# Sequence edits to a minibinder against a plasmid maintenance system killer protein

The target was the plasmid maintenance system killer protein from Chloroflexota.

Target sequence: MVEVSFRTRRLERCYRDSNRAIRQWGPQVGRRFVQRIDALLEARGRSDIQAVRAYDLHPLAGSRSGQHALRLTGQVRLIVSFESETSVTIEEVVDYHD

Starting binder sequence: MRRRVRQSRLFRDRALADEYVRNPDPASAGELAFAVRARYRRDEPTEEQALRILARDLGVDPEDERFRELVRLVLEEYRAIAAR

Co-folded model of the target and the binder:
């Protein structure tokens, strides 16, 4: 199982209470945020997440070097940092519209 | 500052469970494949076994055709993650 931590209290509360996630990002992104974290918690490690092509797990560069992105919706990503194969920190939800 | 979680909410939120069945797609199937594997760690599940686990855990009619399609997608994703 992958162990999940949250960078901020807001992110953790959004995971623990779906209504907060929906208020924060709307129903589609909010539900996907919870679902994707559940997927991380159920995975054996990062390689499991990489195997699901729809998640589009990939490393980031530049100012986010050392972080990865996971797809939530077409334009919205979940930014994470893997400390190990089995440990991840949820960093941010980013909308790439801009 | 880190906030730690070690237990999934999968299947505890009825609205999230309903979403898996209403919109069967590869992302949803991947998440459910992990859940099935966690319960069947020693054996690769048959279609019947996966159907029983997911019908019970999602609270859906195992004869629902959308649900049966979802189970087929889950097994495809299961085999893909097992091959890697």
């Amino acid at each position: 199982m992958v162990e999940v931590s949250f960078r901020t209290r807001r992110l953790e509360r959004c995971y623990r209470d779906s209504n907060r996630a929906i208020r924060q990002w709307g129903p589609q992104v909010g539900r996907r945020f919870v679902q994707r974290i559940d997927a991380l918690l159920e995975a054996r490690g990062r390689s499991d997440i990489q195997a699901v092509r729809a998640y589009d797990l990939h490393p980031l560069a530049g100012s986010r070097s050392g972080q990865h992105a996971l797809r939530l919706t077409g334009q919205v990503r979940l930014i994470v940092s893997f400390e190990s194969e089995t440990s991840v920190t949820i960093e941010e939800v980013v909308d790439y519209h801009d | 500052m880190r906030r730690r979680v070690r237990q999934s909410r999968l299947f505890r939120d009825r609205a999230l469970a309903d979403e898996y069945v209403r919109n069967p797609d590869p992302a949803s199937a991947g998440e459910l494949a992990f859940a099935v594997r966690a319960r069947y760690r020693r054996d690769e599940p048959t279609e019947e076994q996966a159907l029983r686990i997911l019908a019970r855990d999602l609270g859906v009619d195992p004869e629902d055709e959308r649900f049966r399609e979802l189970v087929r997608l889950v097994l495809e994703e299961y085999r893909a993650i097992a091959a890697r």

All structures and changes in binding described here were predicted by computation, and none was measured in the laboratory.

1. With R6K and S8H in the sequence, predicted affinity was lower than that of the starting design, which remained the incumbent. In the binder's N-terminal loop, Arg6 had formed a salt bridge with target Glu3, while Ser8 had rested against target Leu41 and hydrogen-bonded to Glu42. The variant could not be placed reliably on the target, so its contacts were unknown. Lysine retained the charge, whereas histidine may have been too bulky for the serine site, but the two effects were not separated.

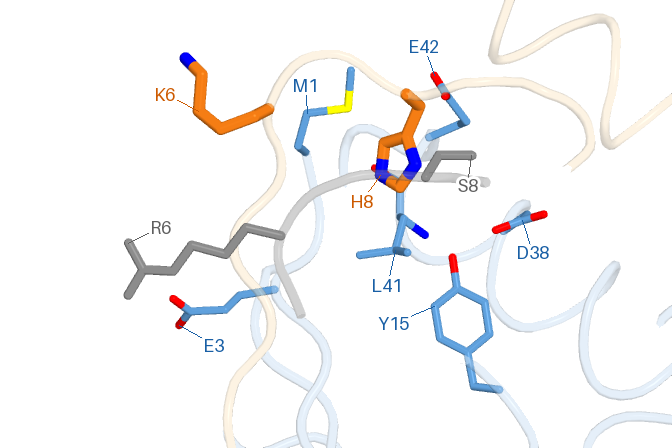
R6K and S8H near target Glu3, Leu41 and Glu42, with old side chains in gray, new ones in orange and target residues in blue. These views use one predicted model apiece and draw its polar contacts as dashes; only those that persist from model to model count as bonds in the text.

2. According to the prediction, the F34Y and R37K variant bound the target worse than the incumbent. In binder helix 2, Phe34 had occupied a largely nonpolar target patch that included Ala39, Ala43, Ile49 and Val52, and Arg37 had paired with target Asp48. No dependable binding geometry emerged. Burying a tyrosine hydroxyl could have been costly, as could replacing the arginine with a shorter side chain.

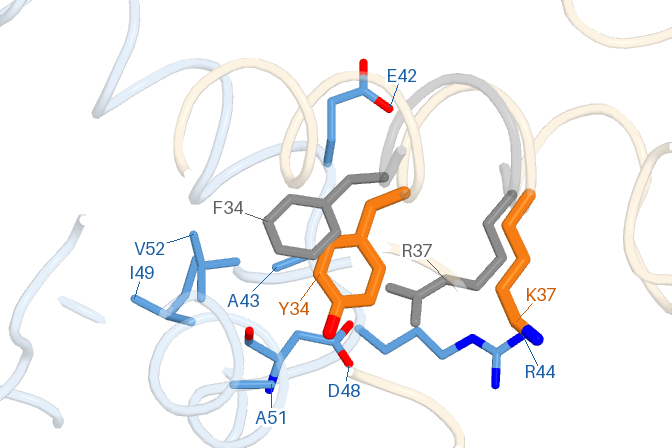
F34Y and R37K near target Ala43, Arg44, Asp48, Ile49 and Val52.

3. When R2K and D13E were introduced, predicted binding went down. Both sat in the binder's N-terminal loop, where Arg2 had lain against target Ser5, near the like-charged Arg7, and Asp13 had hydrogen-bonded to target Ser18. Both edits preserved charge, and the modelled complex was too uncertain to explain the decline.

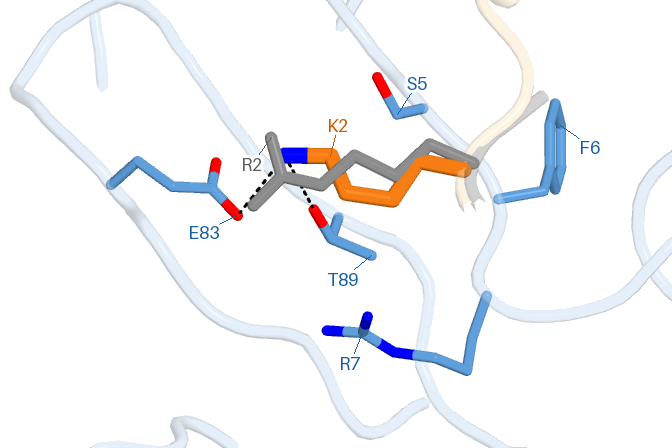
R2K near target Ser5, Phe6 and Arg7.

4. Once R12Y, D13E and E77K were in place, computed affinity was lower. Binder Arg12, in the loop, had made no persistent target contact, and Glu77 in helix 4 had only grazed target Val52. The variant's position on the target was unresolved. D13E had now appeared in two unfavorable designs, hinting that the hydrogen bond to target Ser18 suited the shorter aspartate, although neither design isolated that edit.

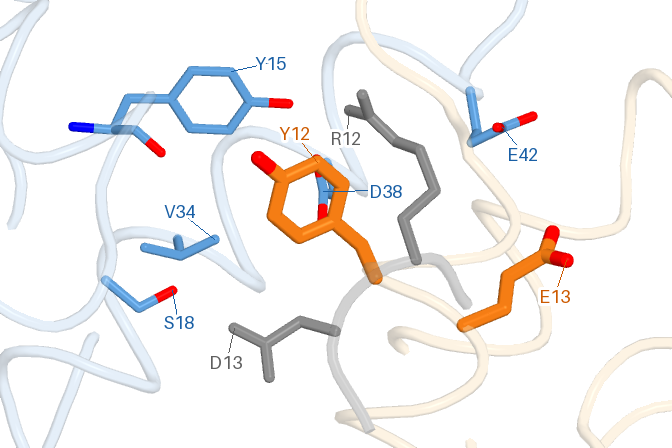
R12Y and D13E near target Tyr15, Ser18, Val34 and Asp38.

5. The design carrying I81V and R84M was predicted to bind less well than the incumbent. Binder Ile81, in helix 4, had lightly touched target Asp48, Ala51 and Val52. The binder's terminal Arg84 had leaned on target Ala51, close to Arg53. Methionine should have relieved that meeting of positive charges, so the old contacts offered no clear explanation, and new ones could not be assigned with confidence.

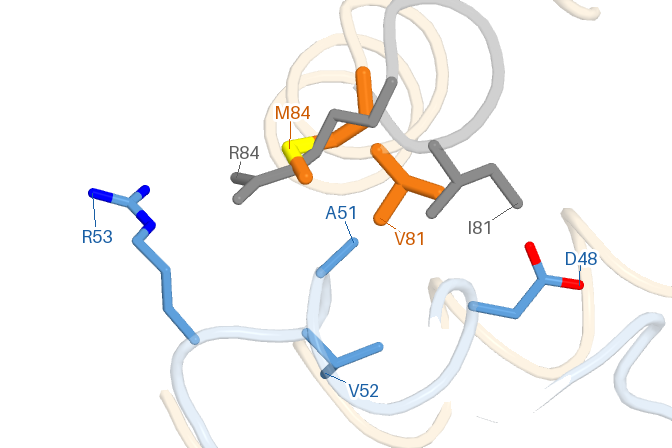
I81V and R84M near target Asp48, Ala51, Val52 and Arg53.

6. Making R3N, D25A and R37W lowered predicted binding. Each edit removed one side of a salt bridge: binder loop residues Arg3 and Asp25 had paired with target Glu12 and Arg32, respectively, and Arg37 in helix 2 with target Asp48. The combined loss was a plausible cause, but there was no reliable complex in which to examine the replacements.

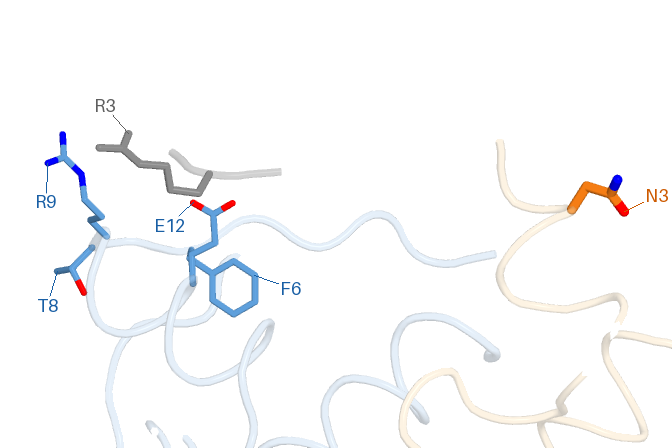
R3N near target Phe6, Thr8, Arg9 and Glu12.

7. With R3Y and R4G in the N-terminal loop, predicted affinity was higher, and this design became the incumbent. Binder Arg3 had paired with target Glu12, but had also lain near the positive charge of target Arg9. Tyr3 instead nestled against target Val4, Phe6 and Tyr15 and hydrogen-bonded to Glu12 and Arg16, while its backbone hydrogen-bond partner shifted from target Phe6 to Val4. Binder Gly4 gave up a salt bridge with target Glu3 and only brushed Leu41, and binder Arg6 also lost its bridge to Glu3. Tyrosine probably suited this site by offering a ring to the aromatic residues and a hydroxyl to their polar neighbors. The flexibility of glycine may have helped the loop shift, so neither edit could be credited alone.

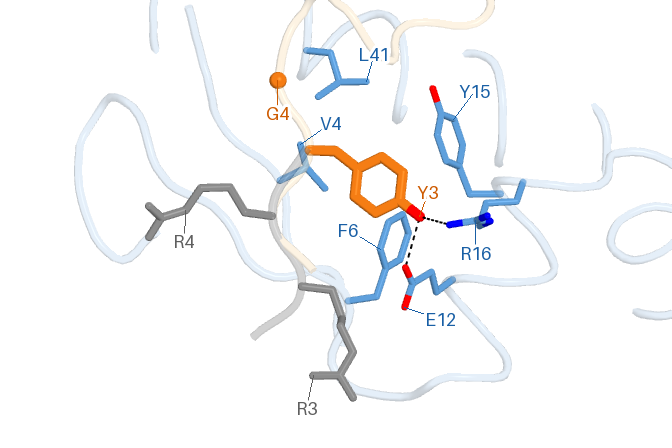
R3Y and R4G near target Val4, Phe6, Glu12, Tyr15, Arg16 and Leu41.

8. In the prediction, the L10F and S28T variant bound far worse than the incumbent. Binder Leu10, in the loop, had contacted target Glu42 and made a hydrogen bond from its backbone to target Asp38. Ser28, in binder helix 2, had scarcely reached target Gln35. No trustworthy arrangement of the two proteins was obtained. A rigid phenyl ring may have displaced the loop, or the beta-branched threonine may have disturbed the helix.

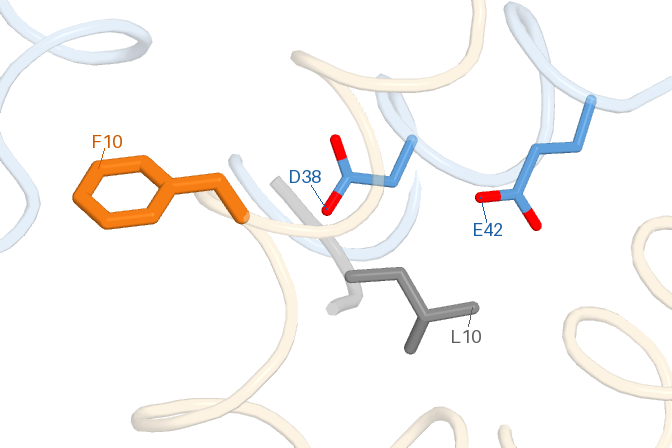
L10F near target Asp38 and Glu42.

9. When G30W, R37Y and A38W were made in binder helix 2, predicted binding fell sharply. Gly30 had lain just within reach of target Val52 and Tyr55, and Ala38 just within reach of target Met1. R37Y removed the charge that had paired with target Asp48. Three aromatic side chains, two of them replacing very small residues, probably crowded the helix against the target, although the model was too uncertain to show this.

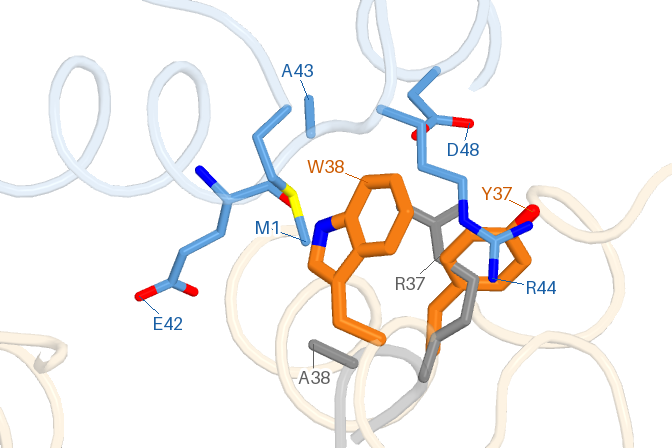
R37Y and A38W near target Met1, Glu42, Arg44 and Asp48.

10. Once P26I, A27M and I81H were present, computed affinity was much lower. At the start of binder helix 2, Pro26 had skimmed target Val52 and Ala54, and Ala27 had sat against target Tyr55, with a hydrogen bond from the alanine backbone. Binder Ile81 had contacted target Val52. The variant had no well-defined binding mode. Larger residues may have blocked the close approach of helix 2, and histidine may have been a poor partner for the nonpolar valine.

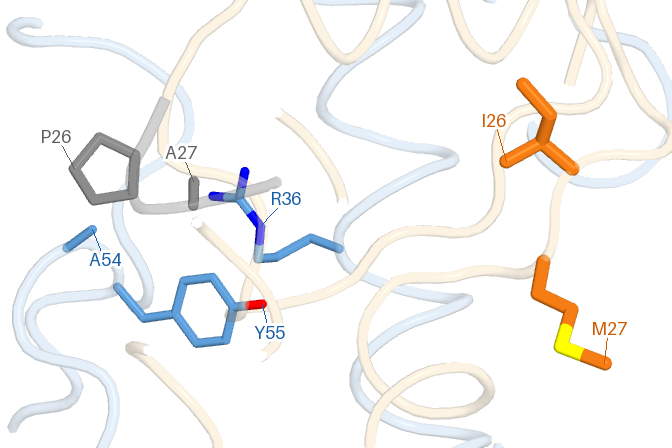
P26I and A27M near target Arg36, Ala54 and Tyr55.

11. According to the prediction, the E31D variant bound far better than the incumbent, and it was carried forward. In the outgoing incumbent, Glu31 of helix 2 had lain against target Ala39 and the like-charged Asp38. Asp31, shorter by one methylene group, kept the Ala39 contact, no longer approached Asp38 and formed a salt bridge with target Arg36. Its side chain also hydrogen-bonded to target Tyr55. Target Asp38 in turn gained interactions with binder Ser8, Arg9 and Leu10, although a few loop contacts were lost elsewhere. This single edit accounted for the gain, probably by moving a negative charge from a repulsive neighbor to a complementary one.

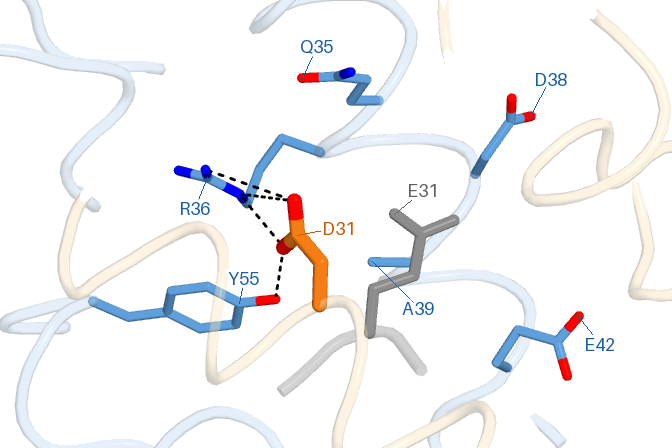
E31D near target Arg36, Asp38, Ala39 and Tyr55.

12. Introducing Q7E, F34L and T46S raised predicted binding, and all three edits passed into the incumbent. In helix 2, Leu34 retained the phenylalanine's contacts with target Ala39, Ala43, Asp48, Val52 and Tyr55, but no longer pressed on Glu42. In the binder's loops, Glu7 lost a hydrogen bond from its backbone to target Tyr15, and position 46 made no lasting contact before or after. Binder Arg39 gained a salt bridge to target Glu42, whose backbone lost a hydrogen bond to binder Arg37, and binder Ala80 and Ile81 settled against target Arg53 and Ala51, respectively. The smaller leucine may have let the helices seat better, but its contribution was not isolated.

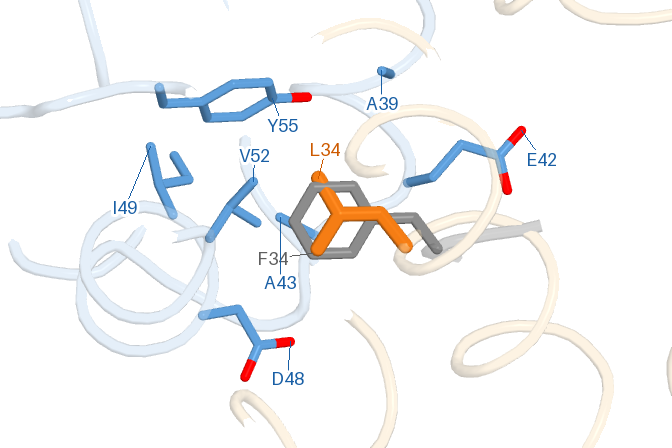
F34L near target Ala39, Glu42, Ala43, Val52 and Tyr55.

13. With N23D, L34P and I81V in the sequence, predicted affinity was far lower. The backbone of binder loop residue Asn23 had hydrogen-bonded to target Arg32, Leu34 had covered the nonpolar patch, and Ile81 had met target Ala51 and Val52. The new contacts could not be established. Proline was the likeliest cause among the three edits, because it lacks the backbone NH needed within a helix and would cover less of the patch.

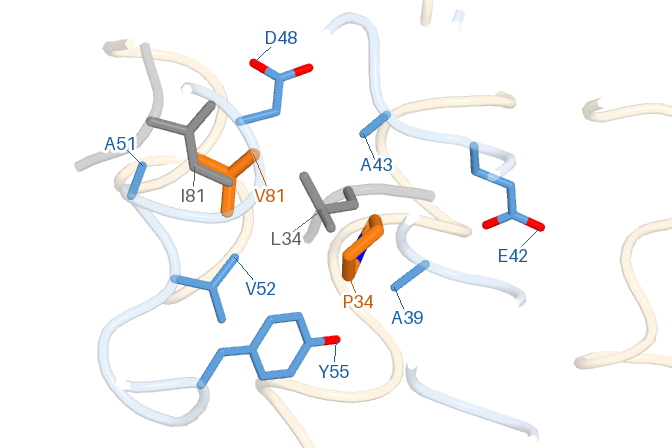
L34P and I81V near target Ala39, Ala43, Ala51, Val52 and Tyr55.

14. The R9W and E77M variant was predicted to bind worse than the incumbent. Binder Arg9 had reached from the loop to hydrogen-bond with the backbone of target Tyr15 and Arg16, whereas Trp9 lay against target Val34 and Asp38 without those bonds. In helix 4, Met77 lost the glutamate's hydrogen bond to the backbone of target Arg53 and made only glancing contact with Val52 and Ala54. Binder Val5 and Ala80 also lost packing. The new nonpolar contacts apparently did not compensate for the interactions given up.

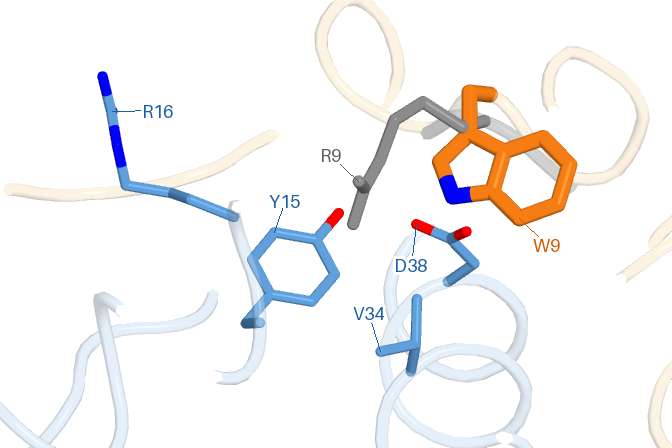
R9W near target Tyr15, Arg16, Val34 and Asp38.

15. When G4V was made, predicted binding stayed about the same, and the incumbent was retained with its glycine. The new valine rested on target Glu3, binder Arg6 recovered its salbridge to that residue, and binder Val5 replaced Tyr3 as the backbone partner of target Val4. In exchange, binder Tyr3 lost its hydrogen bond to target Glu12 and its contact with Tyr15. The gains and losses seemed to cancel, suggesting that the loop had two comparable arrangements and did not require glycine.

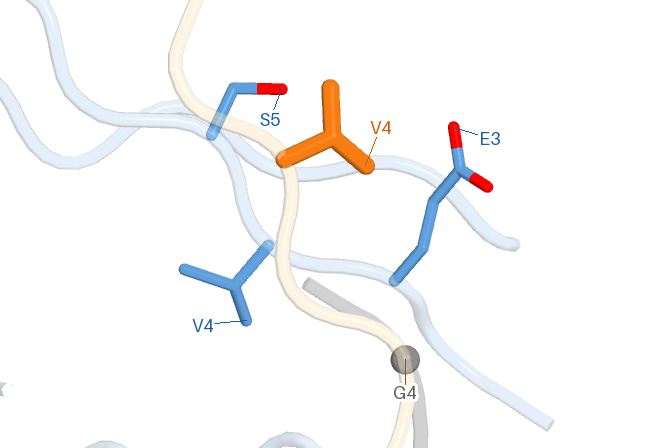
G4V near target Glu3, Val4 and Ser5.

16. Once S28D, Y40F and I81M were included, computed affinity was much lower. In binder helix 2, Asp28 formed salt bridges with target Arg32 and Arg36, which the serine had hardly reached. Binder loop residue Phe40 lost a marginal contact with target Arg44, and Met81 still lay against target Ala51 and Val52. Binder Glu19 and Asp25 gained salt bridges to target Arg32 and Arg71, respectively, but binder Tyr3 lost its hydrogen bonds to target Val4 and Glu12 and its packing with Tyr15. That disturbance may have mattered, although the contacts did not explain the size of the decline. Added salt bridges did not ensure better predicted binding.

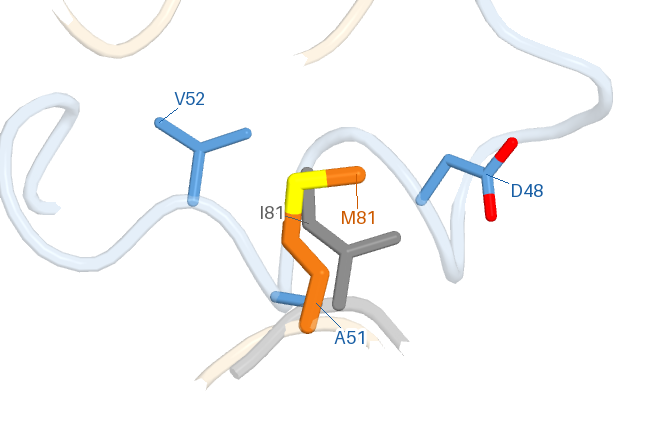
I81M near target Asp48, Ala51 and Val52.

Design 12 was the best overall. It carried R3Y, R4G, Q7E, E31D, F34L and T46S, had a confidently modelled interface, and was predicted to bind far better than the starting design.

Final binder sequence: MRYGVRESRLFRDRALADEYVRNPDPASAGDLALAVRARYRRDEPSEEQALRILARDLGVDPEDERFRELVRLVLEEYRAIAAR

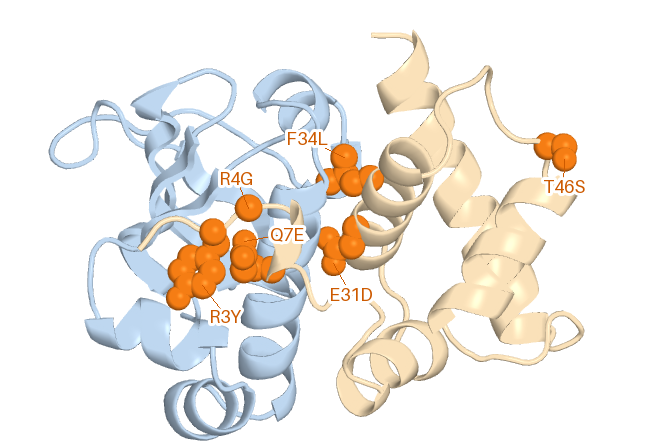
The final complex, with the target in pale blue, the binder in pale orange and side chains that differ from the start as orange spheres.

The predictions favored a binder that engaged this target through its N-terminal loop and helix 2, with support from helices 1 and 4. The clearest preference was for a short acidic side chain at binder position 31, reaching target Arg36 and Tyr55 while avoiding Asp38. Combined edits also supported tyrosine at position 3, against target Phe6, Glu12, Tyr15 and Arg16, and a medium-sized nonpolar residue at position 34, over target Ala39, Ala43 and Val52. Position 4 accepted glycine or valine.

On the weaker evidence of unfavorable combinations, the predictions favored keeping binder Ser8, Arg9 and Leu10 along target Tyr15, Asp38 and Glu42, binder Arg37 opposite target Asp48, and binder Ile81 against target Ala51 and Val52. They disfavored designs that put proline within helix 2, replaced its small residues with bulky ones, or traded hydrogen-bonding side chains at positions 9 and 77 for largely nonpolar ones.